# Fitting a nanobody to Thermotoga maritima glucokinase

The nanobody covers a largely helical surface of Thermotoga maritima glucokinase, rich in lysine and arginine, with some acidic side chains, a methionine and an adjoining loop.

Target sequence: MPKLKLIGVDLGGTTFSVGLVSEDGKILKKVTRDTLVENGKEDVIRRIAETILEVSDGEEAPYVGIGSPGSIDRENGIVRFSPNFPDWHNVPLTDELAKRTGKKVFLENDANAFVLGEKWFGAGRGHDHIVALTLGTGIGGGVVTHGYLLTGRDGIGAELGHVVVEPNGPMCNCGTRGCLEAVASATAIRRFLREGYKKYHSSLVYKLAGSPEKADAKHLFDAARQGDRFALMIRDRVVDALARAVAGYIHIFNPEIVIIGGGISRAGEILFGPLREKVVDYIMPSFVGTYEVVASPLVEDAGILGAASIIKERIGG

Starting nanobody: EVQLVESGGGLVQPGGSLRLSCAASGFTFRWYDMYWVRQAPGKGLEWVSEISIDSGYTKYPDSVKGRFTISRDNAKNTLYLQMNSLRPEDTAVYYCAREWYDESSGEYTFDYRGQGTLVTVSS

Co-folded model of the target and the binder:
Amino acid sequence: MPKLKLIGVDLGGTTFSVGLVSEDGKILKKVTRDTLVENGKEDVIRRIAETILEVSDGEEAPYVGIGSPGSIDRENGIVRFSPNFPDWHNVPLTDELAKRTGKKVFLENDANAFVLGEKWFGAGRGHDHIVALTLGTGIGGGVVTHGYLLTGRDGIGAELGHVVVEPNGPMCNCGTRGCLEAVASATAIRRFLREGYKKYHSSLVYKLAGSPEKADAKHLFDAARQGDRFALMIRDRVVDALARAVAGYIHIFNPEIVIIGGGISRAGEILFGPLREKVVDYIMPSFVGTYEVVASPLVEDAGILGAASIIKERIGG
Amino acid sequence: EVQLVESGGGLVQPGGSLRLSCAASGFTFRWYDMYWVRQAPGKGLEWVSEISIDSGYTKYPDSVKGRFTISRDNAKNTLYLQMNSLRPEDTAVYYCAREWYDESSGEYTFDYRGQGTLVTVSS
């Protein structure tokens, strides 16, 4: 087959990015624009289409992959709804973009796109059994089993961030208590740091941040590396939550690899060292040595590469 | 469900000592600051002690400072209150509570669930 270039669209509530991607995962061109959700869905769709045409001008790129937050109907290319797009109700996104670009467009949920990006371009290459998490504002997850994306009966499976890790624990935005997202996300860390200021205001975290309002995961892990007791207490809570969740995924999916991305994964060994150790405490002995736990190598390009990988998954399959 | 089961109360003479225990279950005890609160007959709840997750921070009101000592054993999910030099005004039902953040009010409150343990200090 001729070597085609791929178009990946990383759709977010604040910005969207469009990338022209080589078959081997190099980003050749990239354009980022404000999403401007307030201007209405037709304006957003028009600007995405214009950006697709700009990025692919003069190139053989007949296919587009788009990763979107929220609930999607991947078969029909519809965004059912998304918290990021309050006025979007059953938007036929792929058809609208196909009309405006003349290209074939594929849609996937953004967390599922992340695990596909890892499968085709990242640490998941050569593996048929992959679990992936993104640790950002929320916690997204995706699963590849037997080489195929796990989607569930209604296409909404693999909500890995919503397993309960702390019974009767912190409130999650999903409406339950003690979800992994409620303990280990960037949002959860900021909340613990704001809540803790009254009692722990002498912690190095607050000196590094300059105020409790500015304290975030970077300040937490920087302070933890220096031995700050409060930072280590929060780090230990995050590690325990992740270890309980990852142990569950290991037992359920028997993965070859567990890949952790998103901003929090940049913490490095202050996070991953204790995490790998703690996972062993929560798994059956028969699973010891059957998996790896690694940071995602895709870094800031994960959104575009994940979106582009949708094309490889649907066509190359 | 969250369970907090207090024990160790009883009748004691002024100047005496008691040790209260609280067995916790249904939540991850080690991640919560814990409290002892008390309710004297006909009165509202009064905070009497607080301990942080790692026991590195304890706090007491002046009415019990120097006489009461809070401690915890995170491996056993157990909270303790050592009460020395007891006075008649310490007579109350004692409850343990976990720290609870009330999202609707934006304030901390006491999440107490047990029947408490009665301490009576009298001649």

All structures and binding outcomes here are computed, and none is measured. Numbering is sequential along each chain and follows no antibody scheme. Each candidate makes replacements in the incumbent, the best nanobody so far. Residues belong to the binder unless marked as the target's.

## 1. Positions 59 and 100

Problem: What is the binding outcome of p.Lys59Glu with p.Trp100Asp?

Solution: No meaningful shift is predicted, and the start remains the incumbent. Position 59 in CDR2 makes no steady contact with either charge. In CDR3, Asp100 gives up tryptophan's packing against target Arg177, and Arg98 now lies near that like charge, at no evident net cost.

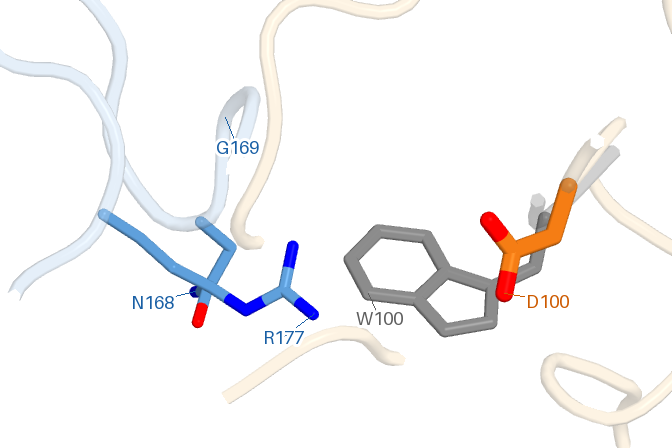
The p.Trp100Asp replacement is shown with the old side chain gray, the new one orange, and target Asn168, Gly169 and Arg177 blue. Dashes in these pictures mark polar contacts in a single prediction; the text goes by what most predictions agree on, which may be fewer bonds.

## 2. Positions 31, 33, 35 and 101

Problem: How do p.Trp31Glu, p.Asp33Ile, p.Tyr35Asp and p.Tyr101His affect affinity?

Solution: Predicted affinity decreases sharply. In the incumbent's CDR1, Trp31 rests against target Asp236, Arg237 and Asp240, while Asp33 forms a salt bridge and Tyr35 a hydrogen bond with target Lys199. Tyr101 in CDR3 grazes target Glu195. The candidate cannot be placed reliably, plausibly because these contacts are disrupted, though no single replacement can be blamed.

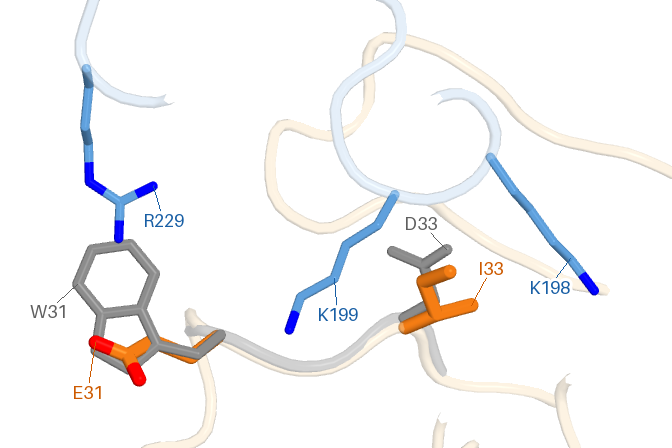
With the old binder laid onto the new pose, p.Trp31Glu and p.Asp33Ile appear with target Lys198, Lys199 and Arg229.

## 3. Positions 28, 53, 100 and 106

Problem: What do p.Thr28Ile, p.Ile53Thr, p.Trp100Asp and p.Gly106Asp do to affinity?

Solution: They raise predicted affinity, and all four carry forward. In CDR1, Ile28 settles against target Glu166 and Pro167, which threonine only brushes. The added nonpolar contact may explain the gain, but it is not tested alone. Thr53 in CDR2 stays against target Met233, and neither new aspartate makes steady contact. Arg30 and Arg98 approach like charges, target Arg244 and Arg177 respectively.

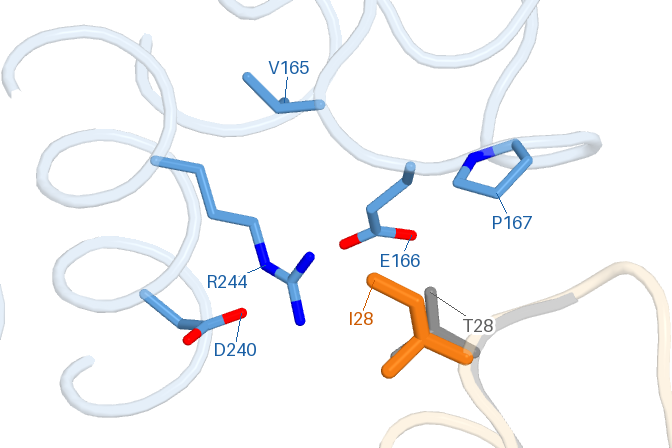
The p.Thr28Ile replacement appears with target Val165, Glu166, Pro167, Asp240 and Arg244.

## 4. Position 112

Problem: Does p.Tyr112Val undermine what the incumbent does well?

Solution: No, it keeps pace in predicted binding, but is not adopted. Valine loses a faint contact between this end of CDR3 and target Arg177. Elsewhere, Asp100 pairs with that arginine, and Ser52 and Tyr101 hydrogen-bond to target Tyr200 and Arg194 respectively, without net benefit.

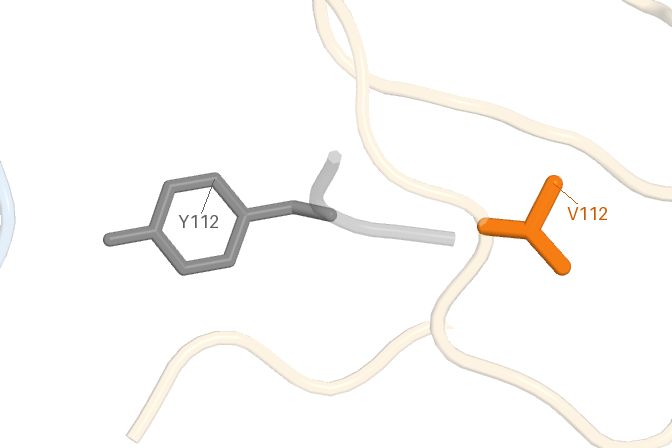
The p.Tyr112Val replacement is shown with the old binder laid onto the new pose.

## 5. Positions 53, 59 and 106

Problem: What binding outcome follows p.Thr53Leu, p.Lys59Glu and p.Asp106Gly?

Solution: No meaningful shift is computed, so the incumbent stands. Leucine meets target Met233 as threonine does, and positions 59 and 106 have no lasting target partner before or after.

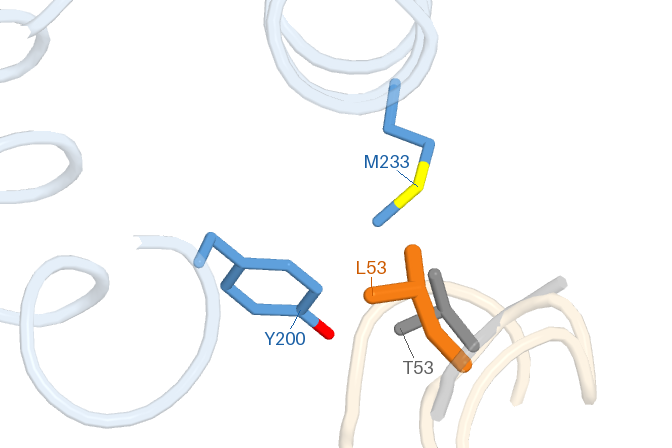
The p.Thr53Leu replacement appears with target Tyr200 and Met233.

## 6. Positions 53 and 101

Problem: What effect do p.Thr53Phe and p.Tyr101Gln have on affinity?

Solution: None is discernible in the prediction, and neither is kept. Phe53 reaches target Tyr200 as well as Met233. Gln101 trades tyrosine's contact with target Glu195 for one with target Pro170 and a hydrogen bond to target Arg177. Losses may offset the gains: Glu99 no longer pairs with target Lys199, and Tyr108 loses its hydrogen bond to the backbone of target Glu195.

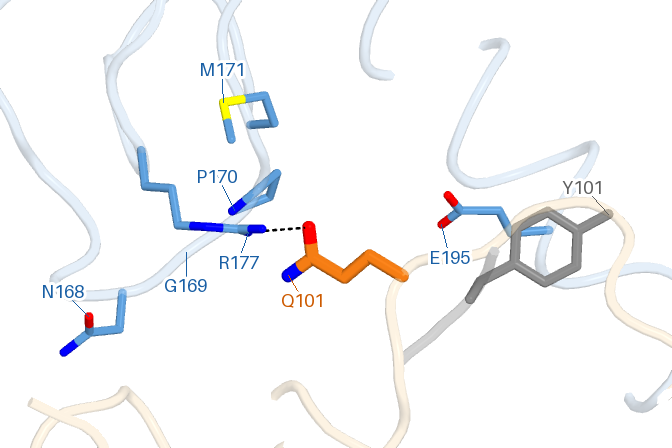
The p.Tyr101Gln replacement appears with target residues including Pro170, Arg177 and Glu195.

## 7. Position 53

Problem: What does p.Thr53Val do to affinity?

Solution: It raises predicted affinity slightly and joins the incumbent. Valine has a methyl in place of threonine's hydroxyl and still touches target Met233. A compact, wholly nonpolar side chain probably suits that methionine a little better.

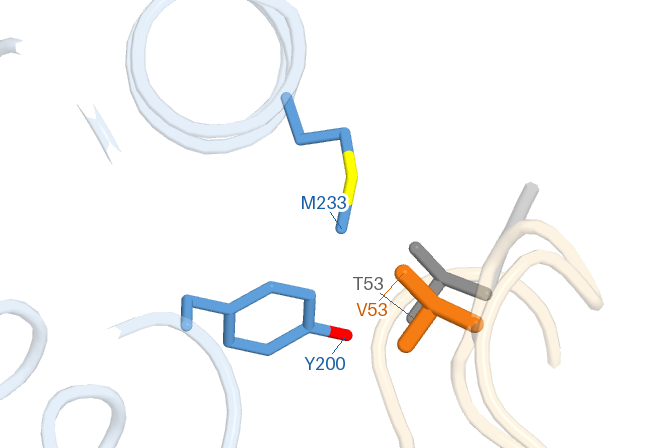
The p.Thr53Val replacement appears with target Tyr200 and Met233.

## 8. Positions 53 and 106

Problem: Do p.Val53His and p.Asp106Gly undermine the incumbent's strengths?

Solution: Yes, predicted binding suffers greatly. His53 touches target Tyr200 in addition to Met233, while position 106 still lacks steady contact. Candidate 5 tolerates Gly106, making histidine the likelier cause. Since polar threonine and bulky phenylalanine are both tolerated, the trouble may be polarity and bulk combined.

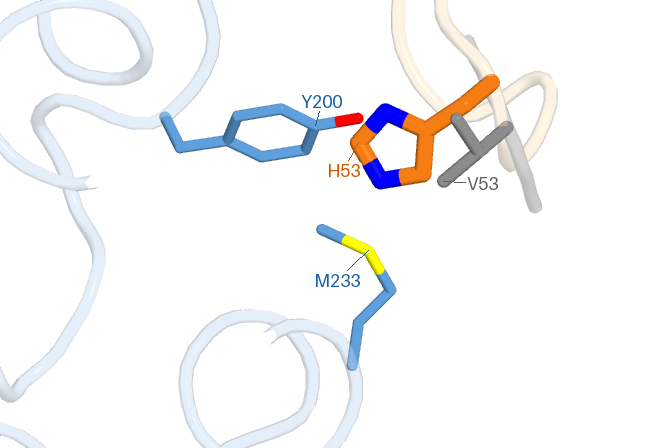
The p.Val53His replacement appears with target Tyr200 and Met233.

## 9. Positions 100 and 106

Problem: What is the binding outcome of p.Asp100Glu with p.Asp106Gly?

Solution: Modelled binding hardly shifts, and the incumbent stays. The longer Glu100 reaches target Arg177 to form a salt bridge, Gly106 gains no partner, and Tyr108 loses contact with target Lys198. Surface ion pairs often yield little, because both charges must shed water, and that may apply here.

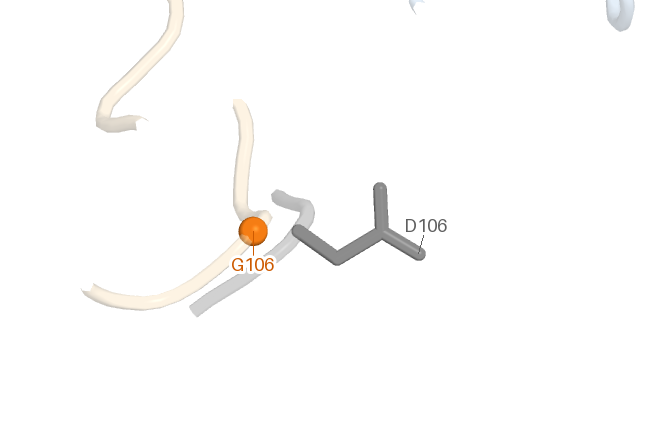
The p.Asp106Gly replacement is shown, with no target residue near enough to draw.

## 10. Position 50

Problem: How does p.Glu50Trp affect affinity?

Solution: Predicted affinity decreases steeply, and no dependable bound arrangement emerges. Glu50 in CDR2 forms a salt bridge with target Lys199. Tryptophan removes the charge and adds a large ring, so lost attraction, crowding or both may be responsible.

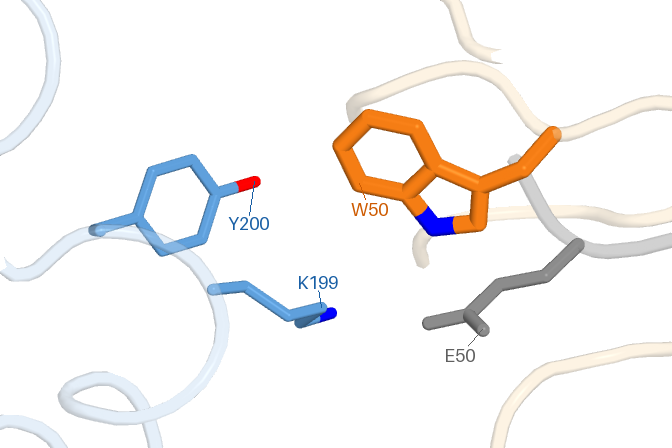
The p.Glu50Trp replacement appears with target Lys199 and Tyr200.

## 11. Positions 53, 104, 105 and 106

Problem: What do p.Val53Met, p.Ser104Glu, p.Ser105Thr and p.Asp106Gly do to affinity?

Solution: They leave predicted affinity about unchanged and are not retained. Met53 preserves the nonpolar contact with target Met233, and the three CDR3 positions remain without steady partners. Tyr32 loses hydrogen bonds to target Glu166 and Arg237, perhaps balanced by new ones from the Trp31 backbone to target Arg237 and from Asp33 to target Tyr200.

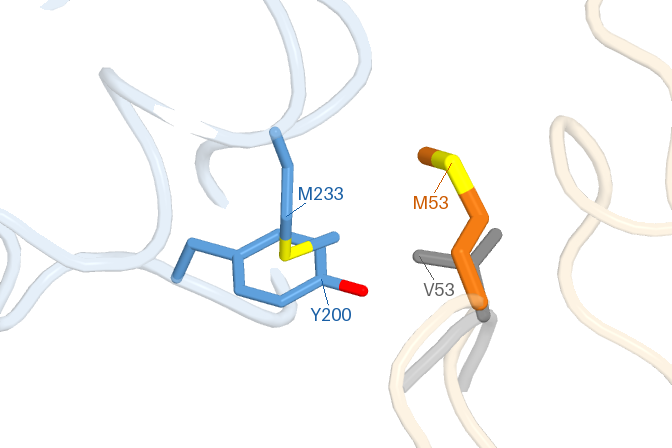
The p.Val53Met replacement appears with target Tyr200 and Met233.

## 12. Positions 100, 104 and 112

Problem: Do p.Asp100Glu, p.Ser104Glu and p.Tyr112Val undermine the incumbent?

Solution: No, they build slightly on its predicted binding, and all carry forward. None of these new CDR3 side chains holds a target contact, but Glu107 gains a salt bridge with target Lys198, and Tyr108 settles against target Glu195. The benefit may be indirect, through loop shape or charge, and cannot be assigned to one replacement.

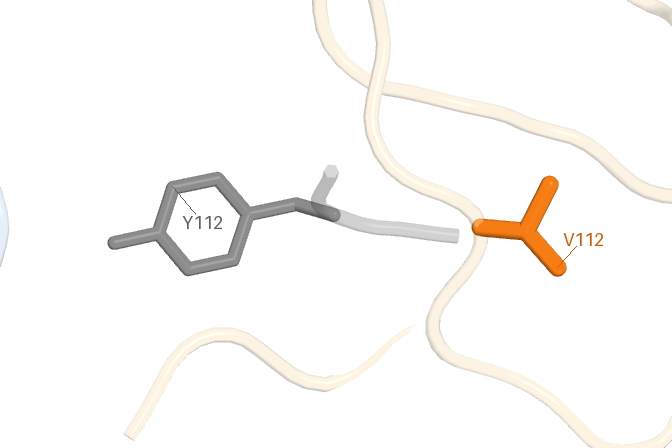
The p.Tyr112Val replacement is shown with the old binder superimposed on the new pose.

## 13. Position 32

Problem: What binding outcome follows p.Tyr32Glu?

Solution: A large reduction is predicted, although this CDR1 position exchanges a hydrogen bond to target Arg237 for a salt bridge. Despite some new contacts elsewhere, Glu99 loses its pairing with target Lys199, and Tyr101 its packing against target Glu195. The ring of Tyr32 may help position CDR3 in a way glutamate cannot.

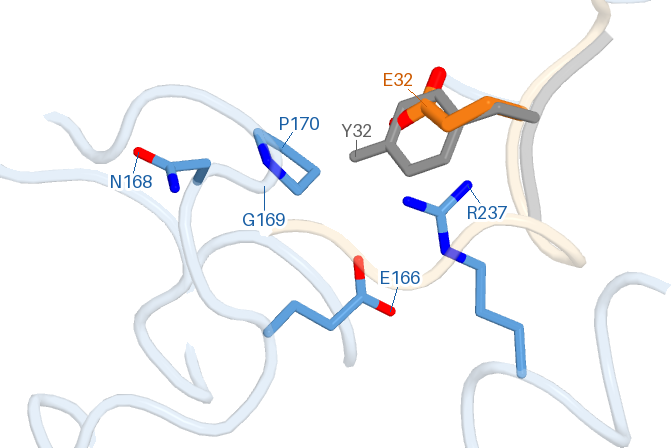
The p.Tyr32Glu replacement appears with target residues including Glu166, Asn168 and Arg237.

## 14. Positions 50 and 101

Problem: What effect do p.Glu50Asp and p.Tyr101Arg have on affinity?

Solution: Computed affinity decreases, so the incumbent stands. Asp50 keeps the salt bridge with target Lys199. Arg101 still lies against target Glu195 and adds a hydrogen bond to its backbone, but brings positive charge near target Lys199. Hydrogen bonds from Tyr32 to target Arg237 and from the Asp106 backbone to target Lys198 disappear. Repulsion is a plausible cause, though the shorter acid may contribute.

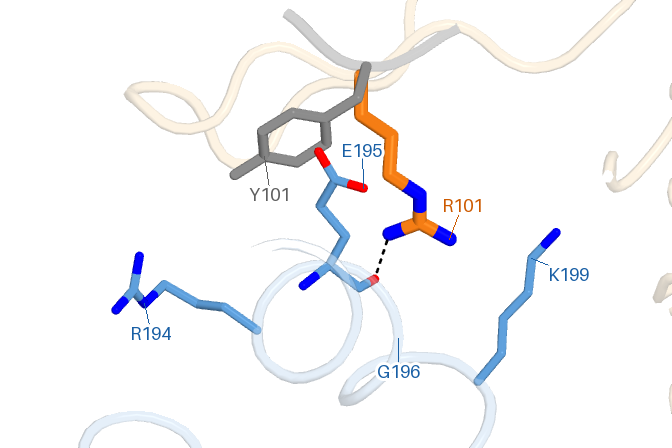
The p.Tyr101Arg replacement appears with target Arg194, Glu195, Gly196 and Lys199.

## What the predictions favor

Candidate 12 is the best overall: EVQLVESGGGLVQPGGSLRLSCAASGFIFRWYDMYWVRQAPGKGLEWVSEISVDSGYTKYPDSVKGRFTISRDNAKNTLYLQMNSLRPEDTAVYYCAREEYDEESDEYTFDVRGQGTLVTVSS

It differs from the start by p.Thr28Ile, p.Ile53Val, p.Trp100Glu, p.Ser104Glu, p.Gly106Asp and p.Tyr112Val. It is predicted to bind far better, with moderate confidence in the modelled interface.

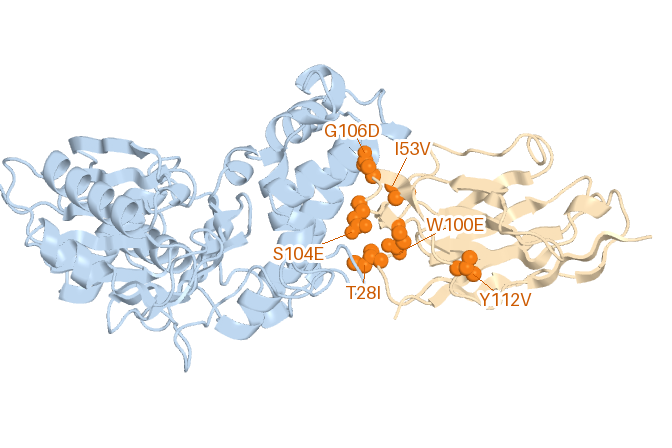
The final complex shows the target in pale blue and the binder in pale orange, with side chains that differ from the start as orange spheres.

The predictions favor acids facing the target's basic residues: Asp33, Glu50 and Glu99 around target Lys199, Asp54 at target Arg229, and Glu107 at target Lys198. The best design also keeps aromatic rings, with Trp31 and Tyr32 near target Arg237, and Tyr101 and Tyr108 against target Glu195. Nonpolar Val53 suits target Met233, and Ile28 probably suits target Pro167. Positions 59, 100 and 112 tolerate the changes tried.

The predictions argue against a bulky ring at 50, glutamate at 32 and stripping several CDR1 contacts at once. Less certainly, they also disfavor histidine at 53 and positive charge beside target Lys199.